# Substitutions in a minibinder against a PTS EIIB type-3 domain

The target was a PTS EIIB type-3 domain-containing protein from the Terrabacteria group: MKKIVLLCSQGASTSILVKAMEKAAAQMEYACDIHAYSINELNQVKDSADIILLGPQIRFQEAKVKQEASCKVMTIDMAMYGMMDGKGVLEVVKKEIG

The starting design was an 84-residue minibinder: NNGKLTEEEKQGLRDMLRELREAVEKYPKGRGETREALLMIIREAIQSLEKFIREMKEHGLDPEGVKLYEEAIEELKEIVRELQ

The predicted pose of the binder on its target:
């Protein structure tokens, strides 16, 4: 079971993307647990995550997150985020962490 | 860090601005759903930067870094006006 953490500064658009990713995970039979957190909650989740995903709107904080986390950190593709392409995001995740 | 932005953090801001500008050029004004998605992302970026700057200013941190982020916000606001 892979633990996927999404970081955002606030939530409505991120909740929609999480739901789209969960639907895609079920269809792909990819065993994962997907949760969104504020960047201020990074210390609570960084040691338990298999991958941390940043929304493109907070890309400016990617370097800080990479310094603090021990797992893979990446920013979600802008087109995928805007289109709520949960399958596309999850396919990238699977390629990066199996 | 001692409350100052690192070069890596500054580069992250420049990278974000470049990507947003490239997206605007790739998805021309007048494309309905794509334009609305870009506006959503840019407005959220502005809000995130404004919150970050407010916290820096409140704690008196890195006034040169604050100015850099203020300039980025103005650039993003110009893009929003252009897309509307």
């Amino acid at each position: 079971m892979k633990k996927i953490v999404l970081l955002c500064s606030q939530g409505a658009s991120t909740s929609i993307l999480v739901k789209a990713m969960e639907k895609a995970a079920a269809q792909m039979e990819y065993a994962c647990d997907i949760h969104a957190y504020s960047i201020n909650e990074l210390n609570q989740v960084k040691d338990s995550a298999d991958i941390i995903l940043l929304g493109p709107q907070i890309r400016f904080q990617e370097a800080k997150v990479k310094q603090e986390a021990s797992c893979k950190v990446m920013t979600i593709d802008m087109a995928m985020y805007g289109m709520m392409d949960g399958k596309g995001v999850l396919e990238v995740v699977k390629k990066e962490i199996g | 860090n001692n409350g100052k932005l690192t070069e890596e953090e500054k580069q992250g801001l420049r990278d974000m601005l470049r990507e947003l500008r490239e997206a605007v050029e790739k998805y021309p004004k007048g494309r309905g759903e794509t334009r609305e998605a870009l506006l959503m992302i840019i407005r959220e970026a502005i809000q995130s930067l404004e919150k970050f700057i407010r916290e820096m200013k409140e704690h008196g941190l890195d006034p040169e870094g604050v100015k850099l982020y203020e300039e980025a916000i103005e650039e993003l606001k110009e893009i929003v006006r252009e897309l509307q």

The site centred on the target loop carrying Q57, R59 and F60. It extended to a largely nonpolar patch of M78, Y81, G82 and M84, and to the serines S9 and S13. Binder helices 1 and 2 covered most of this surface, and helix 3 reached target F60. All structures and outcomes here were computed, and no affinity was measured. Each round made one substitution in the parent, meaning the best design up to that point.

Round 1. The binder bearing E33M outperformed the parent by a wide margin in the prediction. E33, in a binder loop, had made no steady contact, whereas methionine lay against target M78 and G82. Replacing a charge with a hydrophobic side chain probably extended the interface over this nonpolar patch. E33M was carried forward.

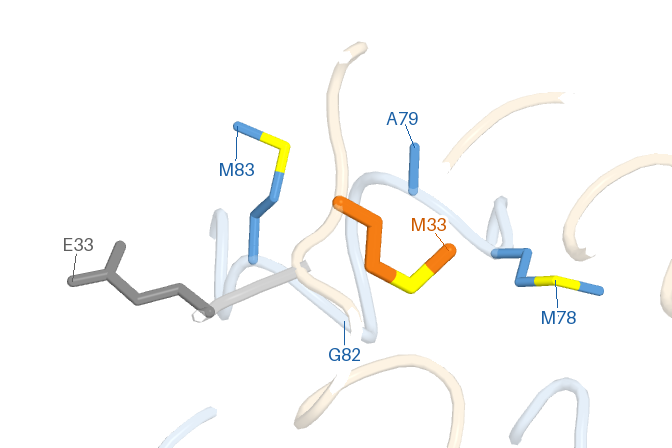
E33M beside target M78, A79, G82 and M83, with the old binder laid onto the new pose, the old side chain in gray, the new one in orange and target residues in blue. Only one of the repeated predictions is pictured each time, with dashes for its possible hydrogen bonds; only those that persist from model to model count as bonds in the text.

Round 2. K51Q, when placed in the parent, left predicted binding about where it was. The lysine on helix 2 had only grazed target S9, and glutamine made no lasting contact. The positive charge at this peripheral position appeared to matter little, and K51 was retained.

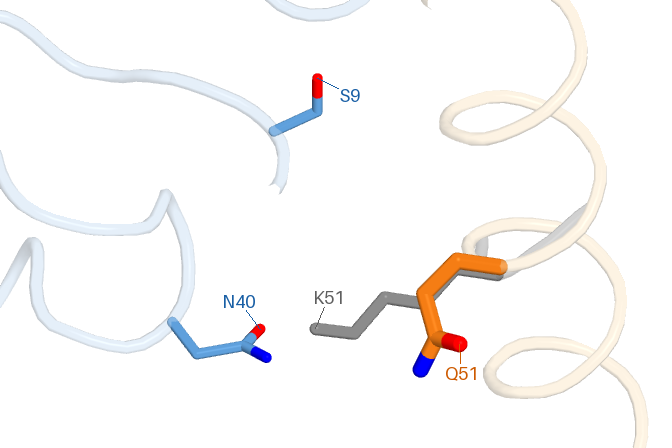
K51Q with target S9 and N40.

Round 3. With I41S, modelled affinity fell far below that of the parent. I41 on helix 2 had rested against target Y81. The serine variant could not be placed on the target with confidence, so its contacts could not be read. A small polar side chain plausibly removed hydrophobic support that the interface needed. I41 was kept.

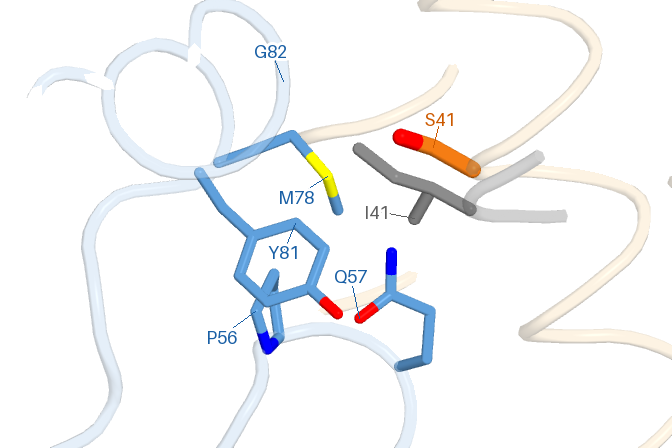
I41S with target P56, Q57, M78, Y81 and G82.

Round 4. For predicted binding, G12D was beneficial. Glycine on helix 1 had scarcely reached target F60. Aspartate packed against that ring, formed a salt bridge with target R59 and hydrogen-bonded to the backbone of target E62 and A63, although it also lay near the negative charge of E62. Binder D15 gained a salt bridge to target R59 as well. The new contacts, or a helix steadied by the removal of glycine, could account for the gain. G12D joined E33M in the parent.

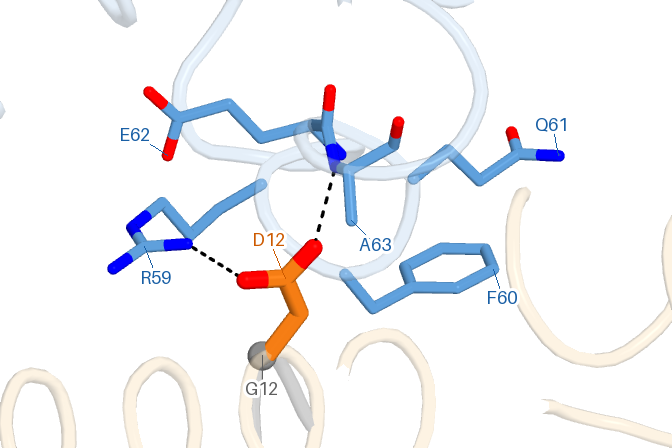
G12D with target R59, F60, Q61, E62 and A63.

Round 5. After L49V, the binder was expected to bind much as before. Both side chains met target F60 from helix 2, suggesting that a shorter hydrophobic residue sufficed. Elsewhere, binder D12 gained a contact with target A63, while contacts with target M78, A79 and M84 were lost at no evident net cost. The parent kept L49.

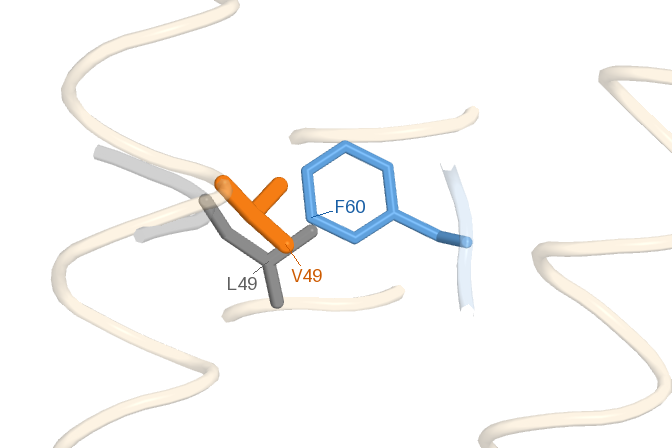
L49V with target F60.

Round 6. The binder bearing E19W performed like the parent in the model. Glutamate on helix 1 had formed a salt bridge with target R59, whereas tryptophan spread over target P56, R59, T75 and M78. Further packing appeared elsewhere, but binder D12 and D15 also lost their bridges to target R59. The added packing may have offset the lost charge pairs. E19W was not adopted.

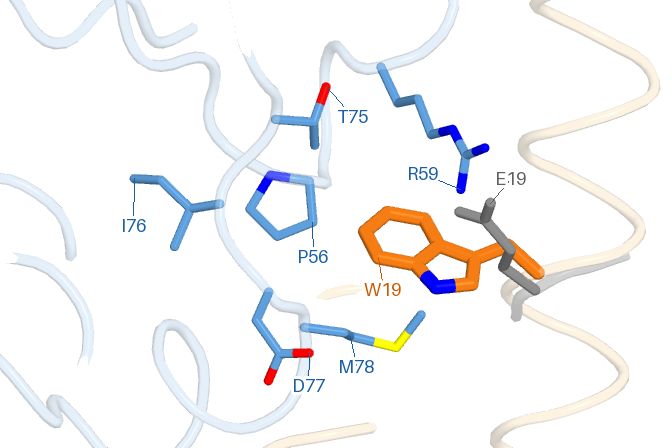
E19W with target P56, R59, T75 and M78.

Round 7. Introducing M33L left computed binding essentially unchanged. In the parent, this loop methionine touched target M78 and A79, and leucine touched both along with G82. The patch therefore seemed to favor nonpolar character without requiring methionine itself. M33 stayed.

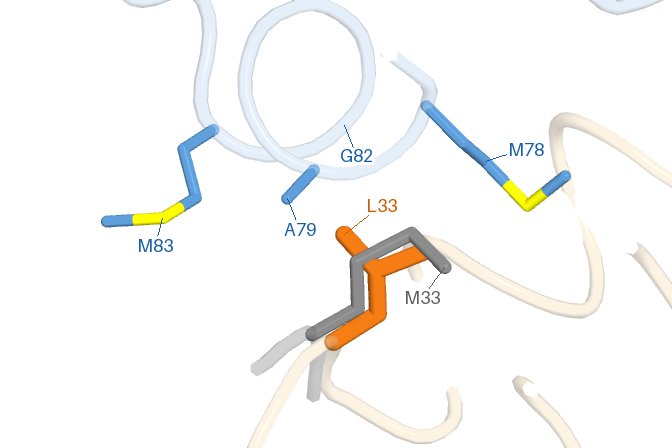
M33L with target M78, A79, G82 and M83.

Round 8. With Y69S, predicted affinity was lowered relative to the parent. Tyrosine had reached from helix 3 to target F60, but serine made no steady contact, and binder I41 also lost its contact with target M78. The large ring probably formed one wall of the pocket around target F60. Y69 was retained.

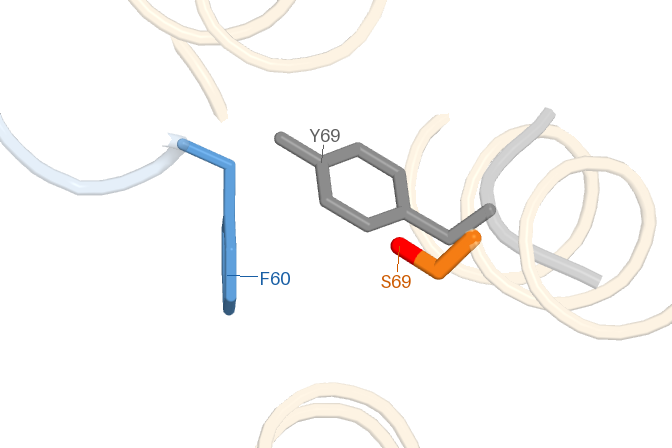
Y69S with target F60.

Round 9. For modelled binding, D12A was neutral. Alanine still lay against target F60 but gave up the salt bridge to target R59, the backbone hydrogen bonds and the unfavorable approach to target E62. Binder D15 lost its salt bridge too, and binder M33 no longer touched target A79. The advantage over glycine may thus have owed more to a small side chain on a steadier helix than to charge. The parent kept D12.

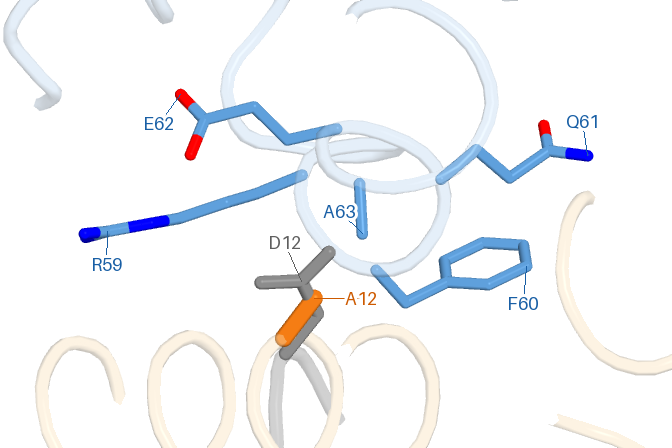
D12A with target R59, F60, E62 and A63.

Round 10. After M33I, the binder was predicted to bind about as tightly as before. Isoleucine held the loop's contact with target M78 but not that with A79. Methionine, leucine and isoleucine had now performed alike, pointing to hydrophobic cover of target M78 as the useful shared feature. The parent was unchanged.

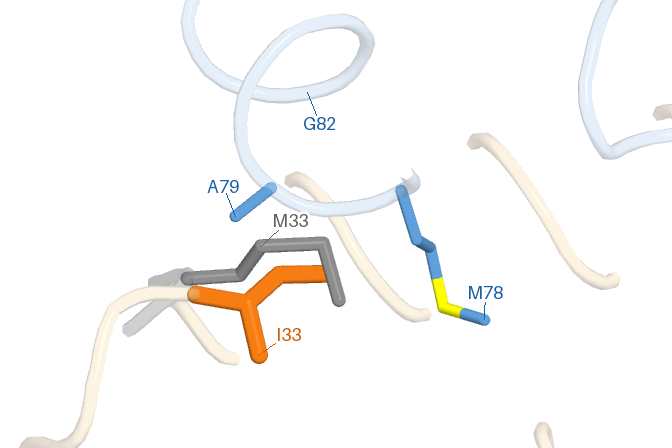
M33I with target M78, A79 and G82.

Round 11. The binder bearing I41V roughly matched the parent in the prediction. In this parent, isoleucine contacted target P56, M78 and Y81. Valine kept the latter two, and binder T34 picked up target M83. Set beside the serine result, this suggested that position 41 could spare a carbon provided it stayed hydrophobic. I41 remained.

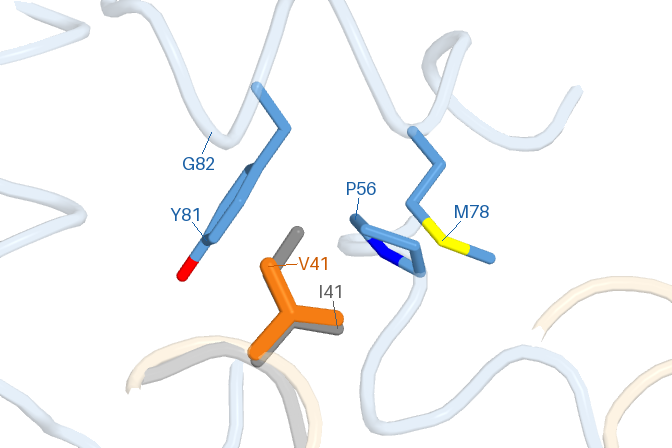
I41V with target P56, M78, Y81 and G82.

Round 12. E19D, when placed in the parent, did not appreciably shift predicted binding. The shorter acid still formed the salt bridge with target R59, whose long, flexible side chain could presumably accommodate either length. E19 was kept.

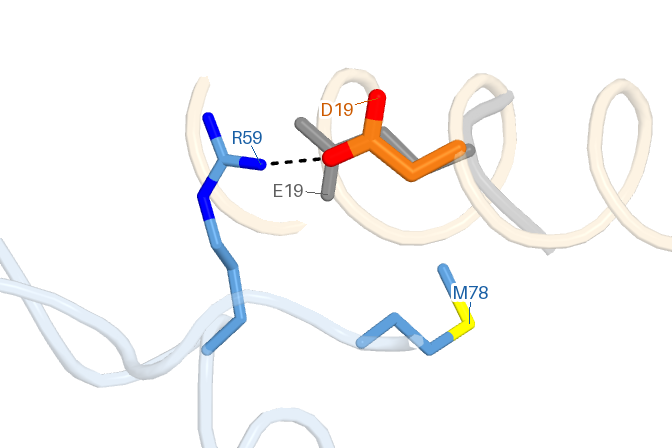
E19D with target R59 and M78.

Round 13. With D12Y, computed affinity dropped far below that of the parent. Tyrosine lay across target R59, F60, E62 and A63 and hydrogen-bonded to target K66. However, the backbone hydrogen bonds disappeared, as did the salt bridges from binder positions 12 and 15. Alanine had shed those same interactions without penalty, so excess bulk against the target loop was the likelier cause. D12Y was discarded.

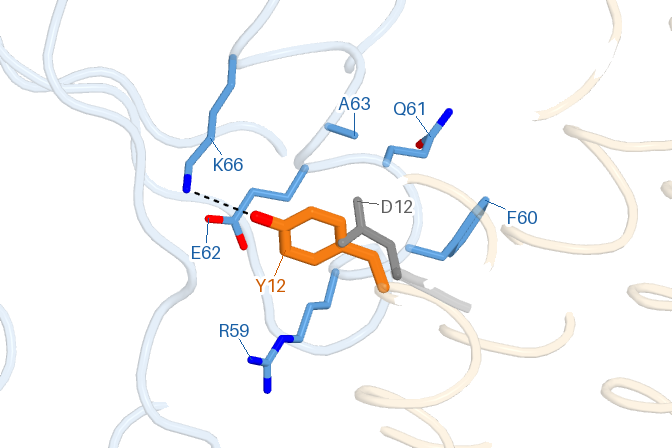
D12Y with target R59, F60, E62, A63 and K66.

Round 14. For predicted binding, I79L was neutral. Neither side chain made steady contact with the target from this position on helix 3, and exchanging two similar hydrophobic residues probably disturbed the fold little. I79 was retained.

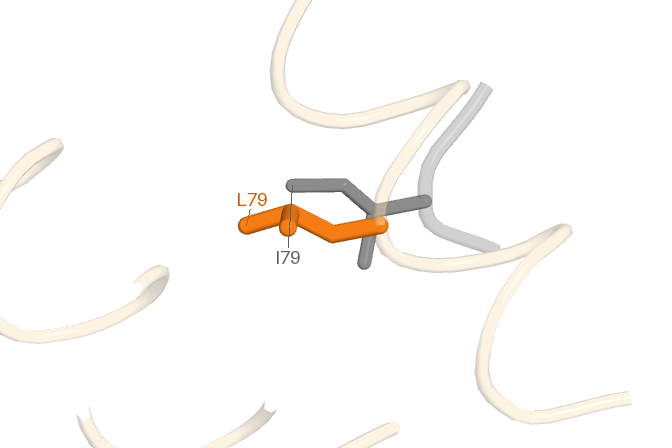
I79L, with no target residue close enough to be drawn.

Round 15. After L20M, the binder was expected to bind as before. Methionine took over the contact from helix 1 to target M78, consistent with either nonpolar side chain serving there. Some interactions lapsed without a clear penalty, including the salt bridge from binder D12 to target R59 and the hydrogen bond from binder E44 to target Y81. L20 stayed.

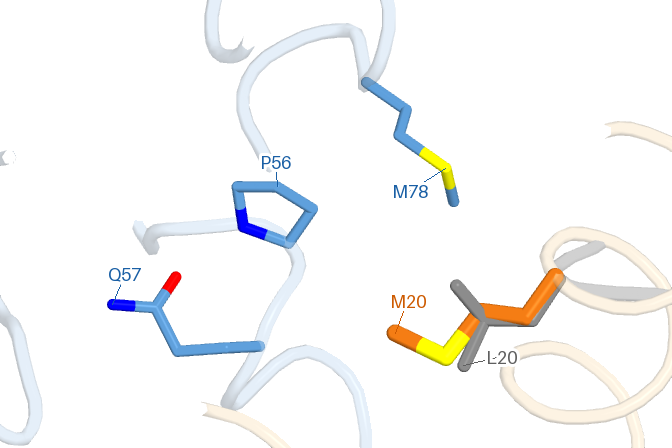
L20M with target P56, Q57 and M78.

Round 16. The binder bearing D12R underperformed the parent in the model. Arginine touched target F60 and E62 but lacked aspartate's backbone hydrogen bonds, and neither it nor binder D15 paired with target R59. As with tyrosine, the side chain was probably too large for the position, and a positive charge near target R59 may have added to the cost. D12 was kept.

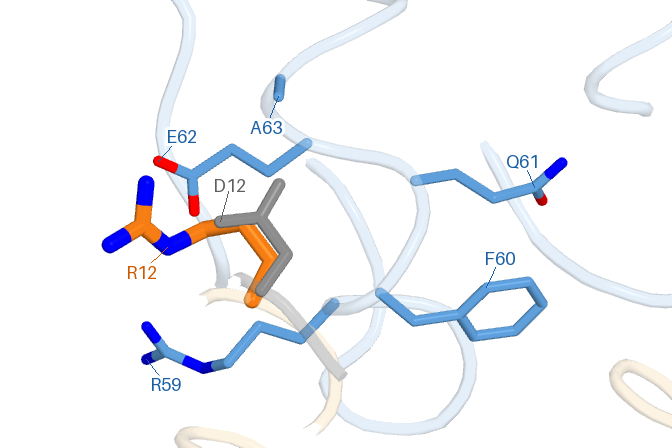
D12R with target R59, F60, E62 and A63.

Round 17. Placing L13Y in the parent shifted predicted binding sharply for the worse. Leucine on helix 1 had sat against target F60, whereas tyrosine, despite its size, only brushed it. The rigid ring and its hydroxyl probably could not fit the space that leucine filled, distorting the pocket. L13 was retained.

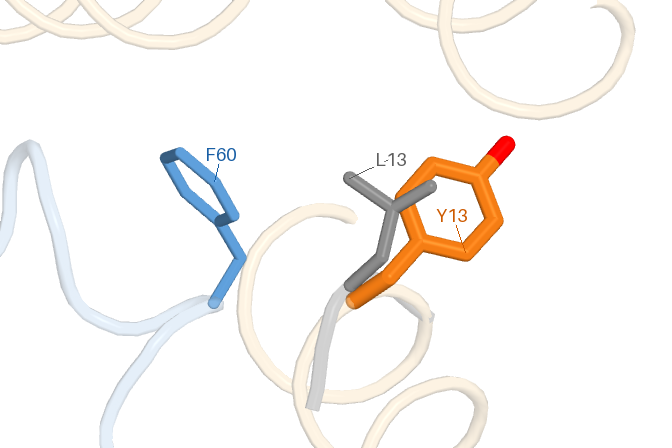
L13Y with target F60.

Round 18. With F52S, modelled affinity was raised relative to the parent. Serine on helix 2 still touched target F60, as phenylalanine had. Binder D12 no longer lay close to the like charge of target E62, and binder I41 lost its contact with target M78. Relief of crowding around target F60 was one possibility, but the contacts did not clearly explain the gain. F52S was carried forward.

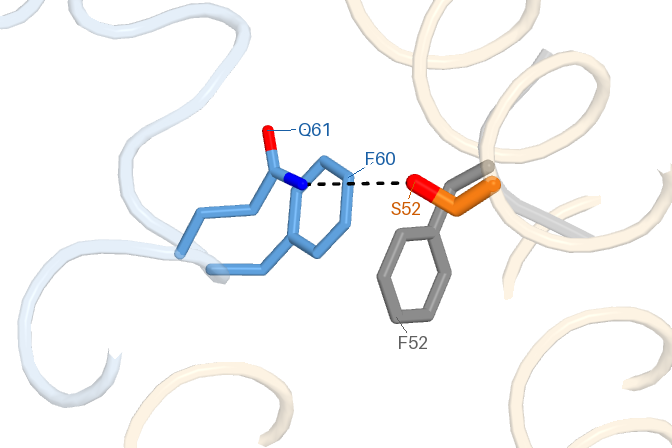
F52S with target F60 and Q61.

Round 19. For predicted binding, A37V was detrimental. Both residues faced target G82 from helix 2, but with valine, binder M40 lost contact with target Y81, binder I41 with target P56, and binder D12 lost its salt bridge to target R59. Glycine allows a helix to approach closely, and the branched side chain probably wedged the surfaces apart. A37 was kept.

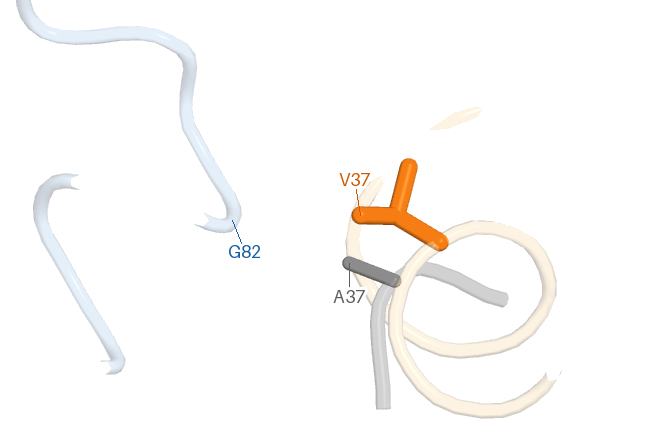
A37V with target G82.

The best design overall was G12D/E33M/F52S, which ranked far above the start and had a confidently predicted interface.

Its sequence was: NNGKLTEEEKQDLRDMLRELREAVEKYPKGRGMTREALLMIIREAIQSLEKSIREMKEHGLDPEGVKLYEEAIEELKEIVRELQ

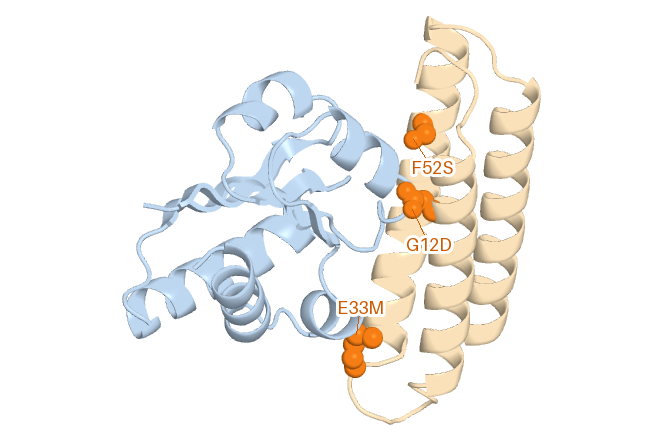
The final complex, with the target in pale blue, the binder in pale orange and the side chains of G12D/E33M/F52S as orange spheres.

Taken together, the predictions favored a fitted, mostly hydrophobic pocket around target F60. Binder L13 and Y69 appeared to carry it, since tyrosine at 13 was very costly and serine at 69 also did harm. Position 49 accepted leucine or valine, and position 52 did better with serine than with phenylalanine. At the rim, binder position 12 favored a small side chain, aspartate or alanine, over glycine.

On the target patch around M78, Y81 and G82, the predictions favored methionine, leucine or isoleucine at binder position 33, isoleucine or valine at 41, and the small alanine at 37. Binder position 20 took leucine or methionine. Binder D12, D15 and E19 paired with target R59 in the final model, although those salt bridges could be traded away without a predicted loss. Binder E44, Q47, S48 and E55 supplied hydrogen bonds whose importance was not tested by substitution. The choices to avoid, according to the predictions, were bulkier residues at binder positions 12, 13 and 37, an acid at 33, and a small polar residue at 41 or 69.